Researcher: A lysine on a helix of the target, a DUF4878 domain-containing protein from Bacteroidota, sits among several side chains of our nanobody binder.

The target is: MKLLTILMSFLVLGFYSCSSPAKSYLPAENGLDAGREFIDACLKGDFAKASFYMIAEEKNKALLLRVEANYREKDKEGRQELRLASINIKEVAEPNDSTVIIFHSTSLDTTTQQTFILKKGNLWQVDFKQTNQ

The starting nanobody is: QVQLVESGGGLVQAGGSLRLSCAASGSLSGIIDMGWYRQAPGKQRELVAAIEIDGKTDYADSVKGRFTISRDNAKNTVYLQMNSLKPGDTAVYYCNLELEDDGAFYDYWGQGTQVTVSS

Modelled complex:
Amino acid sequence: MKLLTILMSFLVLGFYSCSSPAKSYLPAENGLDAGREFIDACLKGDFAKASFYMIAEEKNKALLLRVEANYREKDKEGRQELRLASINIKEVAEPNDSTVIIFHSTSLDTTTQQTFILKKGNLWQVDFKQTNQ
Amino acid sequence: QVQLVESGGGLVQAGGSLRLSCAASGSLSGIIDMGWYRQAPGKQRELVAAIEIDGKTDYADSVKGRFTISRDNAKNTVYLQMNSLKPGDTAVYYCNLELEDDGAFYDYWGQGTQVTVSS
Repeated sequence: MKLLTILMSFLVLGFYSCSSPAKSYLPAENGLDAGREFIDACLKGDFAKASFYMIAEEKNKALLLRVEANYREKDKEGRQELRLASINIKEVAEPNDSTVIIFHSTSLDTTTQQTFILKKGNLWQVDFKQTNQ
Repeated sequence: QVQLVESGGGLVQAGGSLRLSCAASGSLSGIIDMGWYRQAPGKQRELVAAIEIDGKTDYADSVKGRFTISRDNAKNTVYLQMNSLKPGDTAVYYCNLELEDDGAFYDYWGQGTQVTVSS
């Protein structure tokens, strides 16, 4: 009787605890998709989306927070330029079955950059700490 | 979602004045700034003036001293007072609002209002 009452209370709390709209993202189907989504999200200022496509460890989170801080410090013109930037994929390397490396540039910076993507279980996610930018 | 409604555009003689208004409605938590862009035929859209949530303003060099941006926080409305208008100010003027929500930055645009300055 008391155990059933506790279960009913948890179910009620579960229904009322989800009051904020939550963004949902589709898991990447492959490494290239994960890398493209991550790079685009950073250009668009969508750091929640970028975080979804990134391996959630402290060094990666700290690096993403720096990108977000730099985005916030730009003036209105600078943020608009980033949002309109295009991605140029130069090469995609697959050194093994669980690693993808994207060599790319943007319309704002023609220097070749690398984005490292790792497969862990069924998920392809960016390992930002390996990226040379 | 955010909606921006612009008003106050029209035809005016050179040297005249207009006041543009942009009322924002919807989910307005996290506003970073509001501002005005303009686009003349055959030209790229350019920033005219911006006002940050903390009151800091920024102006294009071509309008400094003639245009004043201001904000009414209670109404979530931004204004552009345009004085000493020149034919070169003729453009469609667009309101823009930027906000941050849950680690994402968004920008919203009004439909635009025509300003025409005759010589």

Modeller: Every structure and outcome here is a computed prediction, not a measurement. Numbering runs sequentially along each chain, without an antibody scheme, making that lysine Lys76. It and target Arg79 form salt bridges with binder Asp33 and Glu98, while the binder's CDR3 loop pairs with the backbone of target Gly45, Phe47 and Ala48.

Researcher: Does changing binder glycine 103 to threonine reduce binding?

Modeller: Yes, it reduces predicted binding. Gly103 hydrogen-bonds backbone to backbone with target Phe47 and Ala48, and the variant has no reliable placement. That close pairing may leave little room for a branched side chain. The starting design remains our template, the best so far.

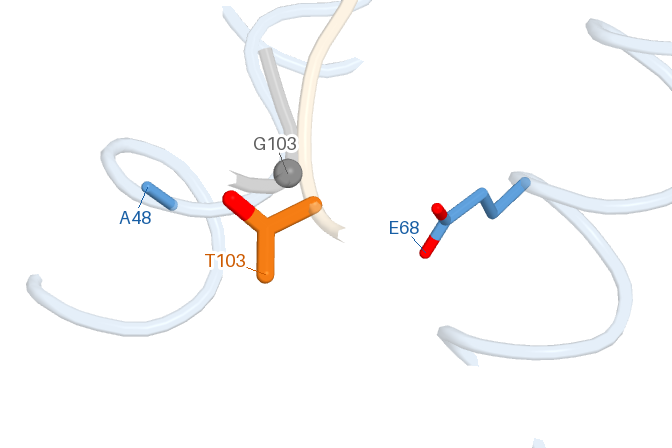
Glycine 103 to threonine near target Ala48 and Glu68, with the old residue gray, the new orange and the target blue. Here and below, any dashes link polar atoms that lie close in one sampled model; the text follows the consensus of the predictions, so the two can differ.

Researcher: What happens with aspartate 101 to arginine and tyrosine 106 to proline?

Modeller: Predicted binding improves, and this becomes the template. Position 101 has no steady contact either way, while 106 trades a hydrogen bond to target Lys23 for a brush with Arg83. Binder Tyr37, Glu98 and Glu100 gain packing against target Gln80, Arg83 and Arg72 respectively, though binder Leu47 leaves target Lys76. Proline may stiffen the loop, but neither change is isolated.

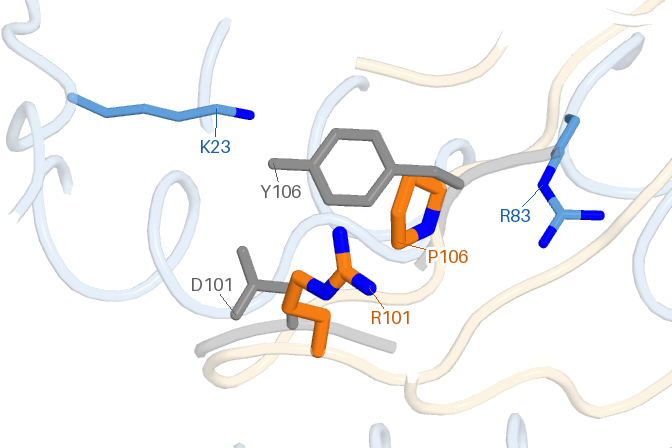
Tyrosine 106 to proline and aspartate 101 to arginine, with target Lys23 and Arg83.

Researcher: With isoleucine 32 to methionine and aspartate 107 to tyrosine, would it lose grip?

Modeller: Yes, its modelled grip loosens. Met32 only grazes target Arg72 and Arg79. Tyr107 still lies against target Arg83 but loses aspartate's salt bridge, a plausible cause, and binder Glu98 and Phe105 also lose contacts with that arginine.

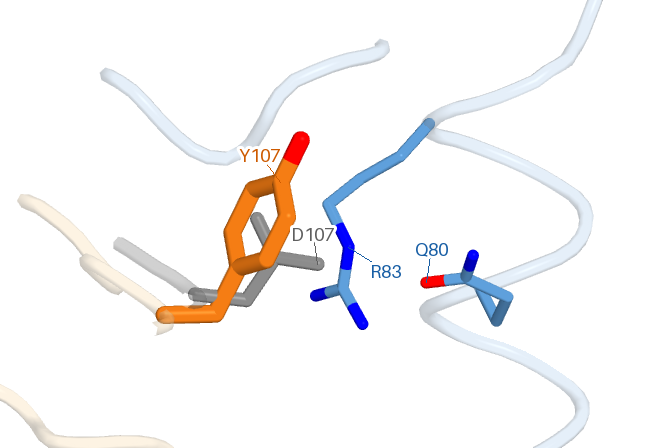
Aspartate 107 to tyrosine, with target Gln80 and Arg83.

Researcher: Would binding suffer with glutamate 98 to lysine and glutamate 100 to glutamine?

Modeller: Yes, it is predicted to suffer badly, with no dependable pose. Glu98 bridges to target Lys76, Arg79 and Arg83, and Glu100 to target Arg72. Lysine among those positive charges is probably repelled.

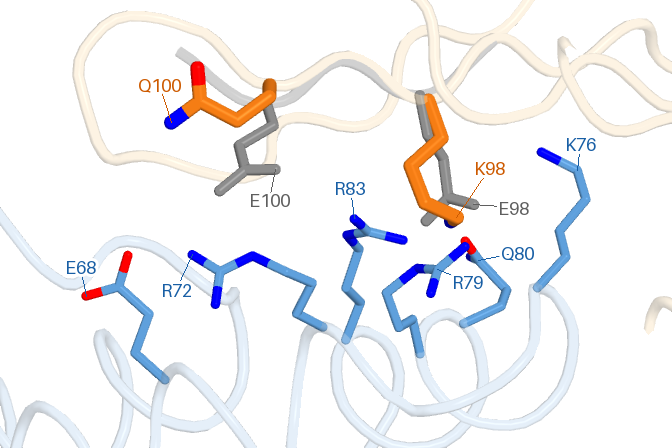
Glutamate 98 to lysine and glutamate 100 to glutamine, overlaid on the template's pose near target Arg72, Lys76, Arg79 and Arg83.

Researcher: Is binding better after phenylalanine 105 to glutamine and proline 106 to leucine, or not?

Modeller: It's far worse in the prediction, with no convincing placement. Pro106 hardly touches the target, but Phe105 nestles against target Phe47, Glu68, Tyr71 and Arg72. Polar glutamine probably cannot replace that ring.

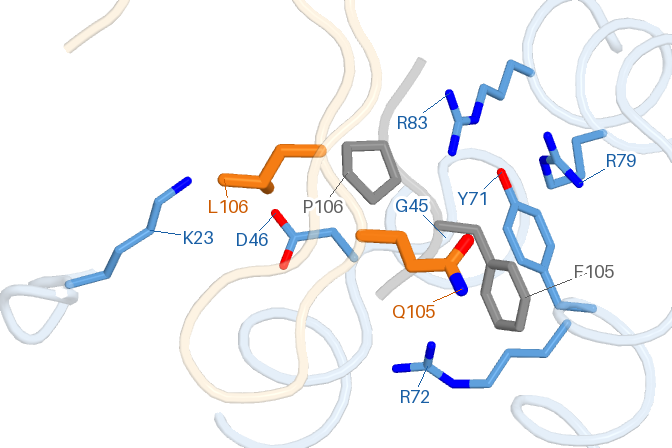
Phenylalanine 105 to glutamine and proline 106 to leucine, with target Tyr71, Arg72 and Arg83.

Researcher: After phenylalanine 105 to tryptophan and proline 106 to leucine, does it bind more or less avidly?

Modeller: Less avidly, the prediction suggests. Trp105 keeps the backbone bond to target Gly45 and hydrogen-bonds to Glu68, but binder Tyr37 and Glu100 lose packing. With Leu106 common to both rounds, tryptophan fares better than glutamine, suggesting this pocket prefers a ring.

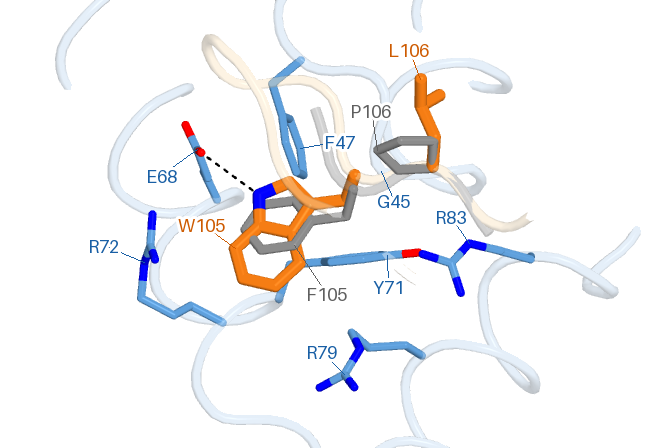
Phenylalanine 105 to tryptophan and proline 106 to leucine, with target Phe47, Glu68 and Tyr71.

Researcher: Does serine 29 to glutamate reduce binding?

Modeller: No, it increases predicted binding, and Glu29 joins the template. Neither residue touches the target steadily, so the contacts don't explain the gain.

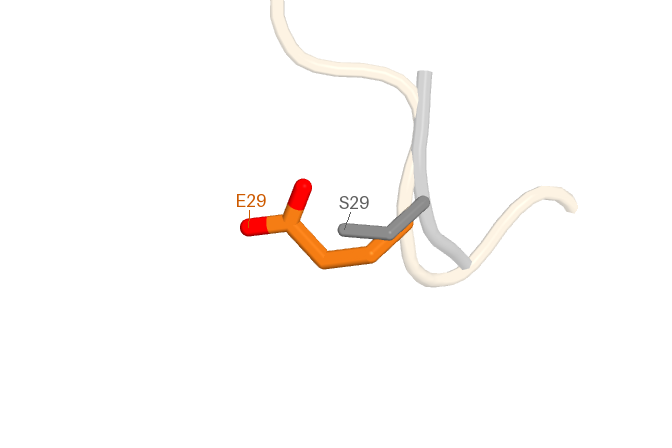
Serine 29 to glutamate, with no target residue close enough to draw.

Researcher: On this template, what happens with phenylalanine 105 to glutamine and proline 106 to leucine?

Modeller: Modelled binding gets much weaker, again without a settled pose. Glu29 apparently cannot compensate for losing the ring against target Phe47 and Tyr71.

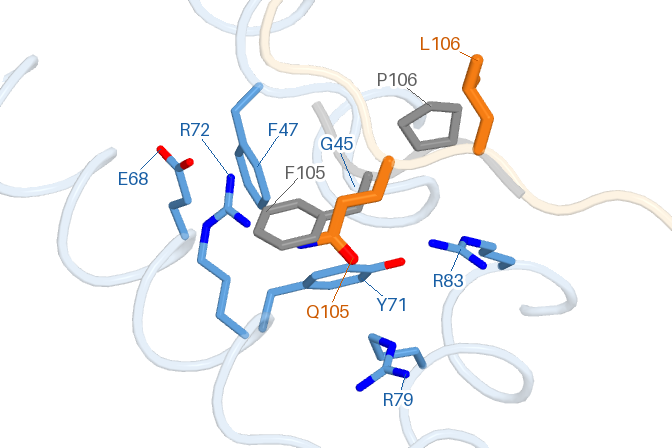
Phenylalanine 105 to glutamine and proline 106 to leucine, with target Phe47, Tyr71 and Arg83.

Researcher: Would asparagine 96 to aspartate with glutamate 100 to glutamine loosen its grip?

Modeller: No, its expected grip stays about the same, and the template stands. Position 96 swaps a hydrogen bond with target Lys76 for a salt bridge, while 100 swaps its salt bridge with target Arg72 for packing and no longer sets a like charge near target Glu68. These effects may cancel, or each may be small.

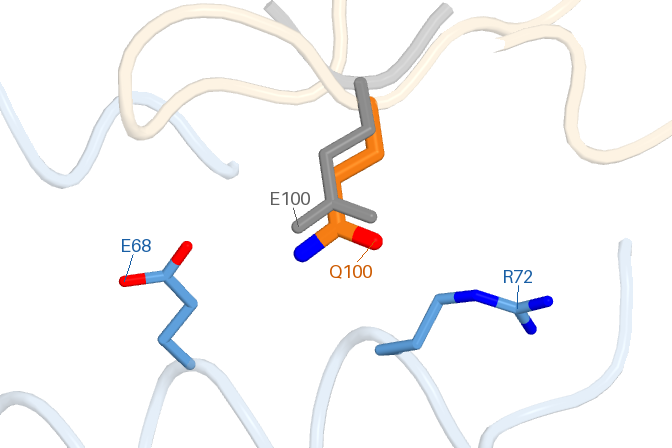
Glutamate 100 to glutamine, with target Glu68 and Arg72.

Researcher: Would binding suffer with alanine 104 to isoleucine and aspartate 107 to glycine?

Modeller: Yes, predicted binding suffers severely, and the placement becomes uncertain. Ala104 rests against target Asp46, where isoleucine may crowd, and glycine removes the salt bridge to target Arg83. Either could be responsible.

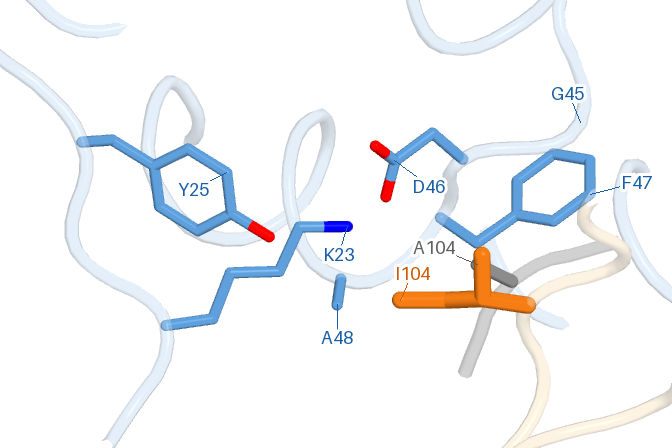
Alanine 104 to isoleucine, overlaid on the template's pose near target Gly45, Asp46 and Phe47.

Researcher: Is binding better after glutamate 98 to tyrosine and alanine 104 to leucine?

Modeller: No, it's computed to be far worse, with no trustworthy pose. Tyrosine removes the charge facing target Lys76, Arg79 and Arg83, and leucine adds bulk beside target Asp46. Their effects can't be separated.

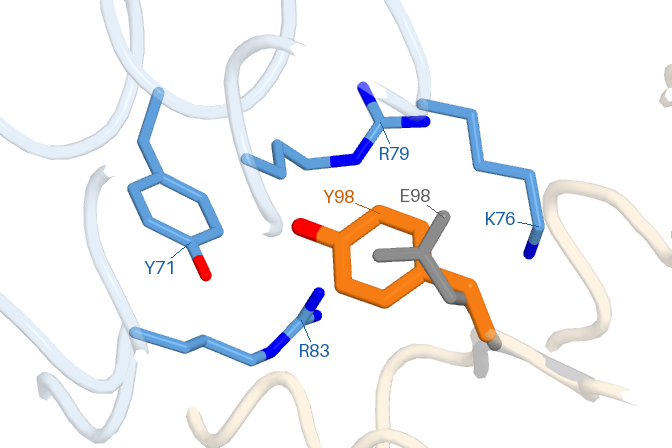
Glutamate 98 to tyrosine, overlaid on the template's pose near target Lys76, Arg79 and Arg83.

Researcher: After leucine 99 to arginine and proline 106 to leucine, does it bind more or less avidly?

Modeller: Less avidly, as modelled. Position 99 still has no steady contact and 106 still skims target Arg83. However, binder Phe105 loses its packing against target Glu68 and its backbone's hydrogen bond to Arg83, so the loop may shift.

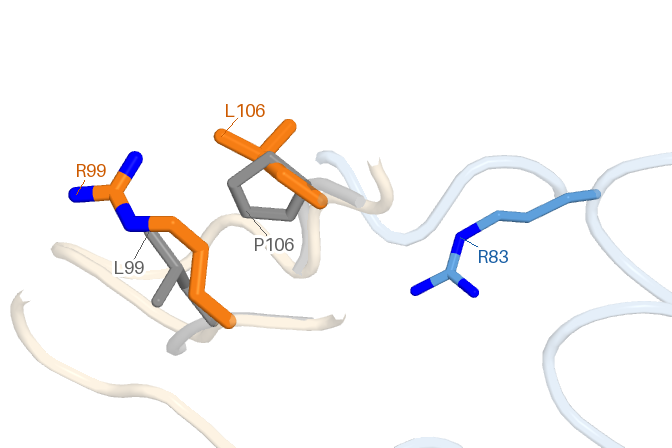
Leucine 99 to arginine and proline 106 to leucine, with target Arg83.

Researcher: Does isoleucine 32 to tyrosine reduce binding?

Modeller: Yes, it sharply reduces predicted binding, leaving no reliable pose. Ile32 only brushes target Arg79, so lost contact explains little. A large ring might disturb the binder's own loop packing.

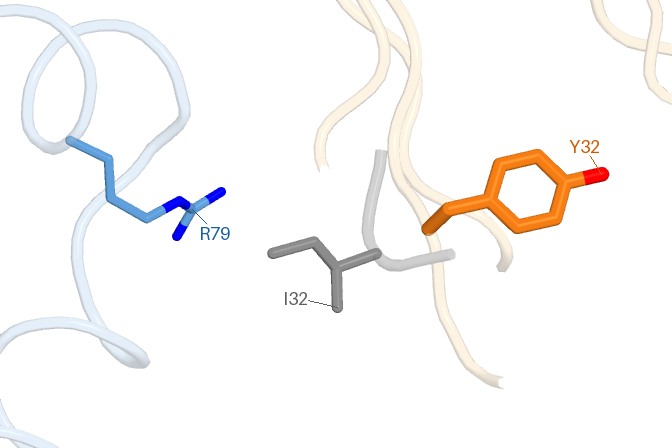
Isoleucine 32 to tyrosine, overlaid on the template's pose near target Arg79.

Researcher: What happens with glutamate 52 to tyrosine and proline 106 to leucine?

Modeller: Predicted binding improves, and both enter the template. Glu52 has no steady contact, whereas Tyr52 lies against target Asp75 and Lys76 and hydrogen-bonds to the lysine's backbone. That plausibly drives the gain, though it isn't isolated; Leu106 merely grazes target Arg83. Binder Phe105 loses the same contacts as in the Arg99 round, so those losses alone don't explain that setback.

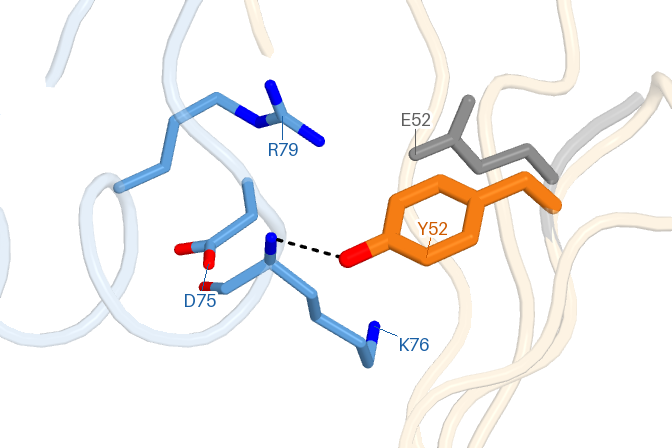
Glutamate 52 to tyrosine, with target Asp75, Lys76 and Arg79.

Researcher: With aspartate 33 to valine and glutamate 100 to arginine, would it lose grip?

Modeller: Yes, its predicted grip loosens greatly, with no clear placement. Valine forfeits salt bridges to target Lys76 and Arg79, and arginine puts a positive charge where Glu100 pairs with target Arg72. Both could hurt.

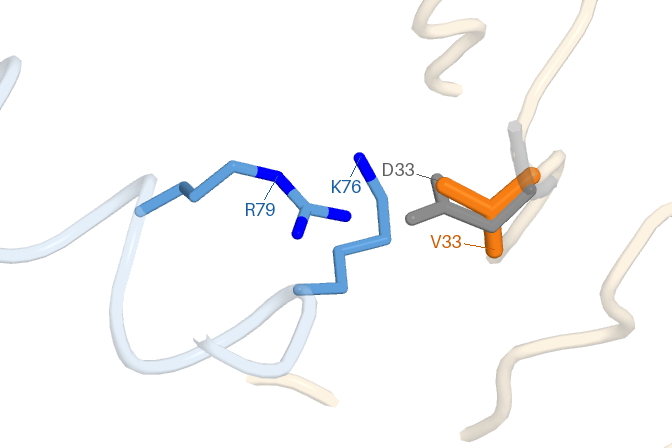
Aspartate 33 to valine, with target Lys76 and Arg79.

Researcher: After isoleucine 32 to lysine and arginine 101 to glutamate, does it bind more or less avidly?

Modeller: Far less avidly, by prediction. Lys32 grazes target Arg72 instead of Arg79, and 101 still lacks steady contact. Binder Phe105 and Asp107 even gain hydrogen bonds, so the contacts don't explain the drop. Lysine may be unwelcome near those arginines.

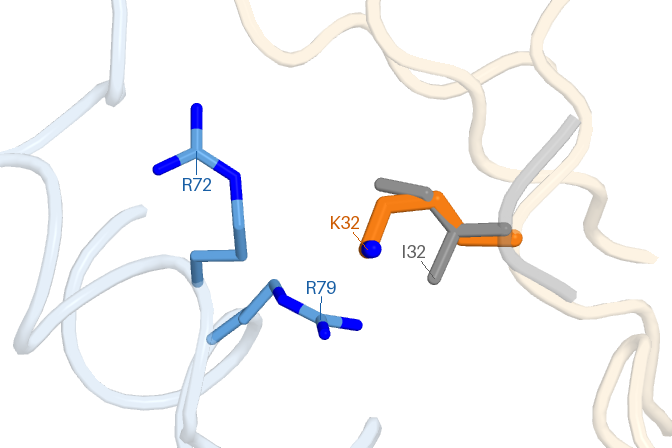
Isoleucine 32 to lysine, with target Arg72 and Arg79.

Researcher: Which design comes out best?

Modeller: The one carrying Glu29, Tyr52, Arg101 and Leu106. Its interface is confidently modelled, and it is predicted to bind far better than the start.

Its sequence is: QVQLVESGGGLVQAGGSLRLSCAASGSLEGIIDMGWYRQAPGKQRELVAAIYIDGKTDYADSVKGRFTISRDNAKNTVYLQMNSLKPGDTAVYYCNLELERDGAFLDYWGQGTQVTVSS

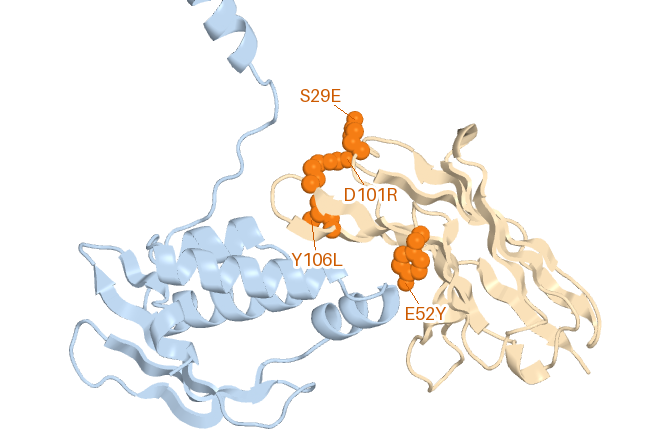
The final complex, with the target pale blue, the binder pale orange and side chains that differ from the start as orange spheres.

Researcher: So what does this target want from a binder?

Modeller: The predictions favor acids at binder positions 33, 98 and 107, facing target Lys76, Arg79 and Arg83. They favor small residues at 103 and 104, where the backbones meet, phenylalanine at 105 against target Phe47 and Tyr71, and probably tyrosine at 52 beside target Lys76. Glutamate at 29 helps for unclear reasons. They disfavor stripping those interface acids, adding positive charge opposite the basic helix, enlarging 103 or 104, and replacing binder Ile32, despite its slight contact. Most of these preferences come from paired changes, so they remain inferences.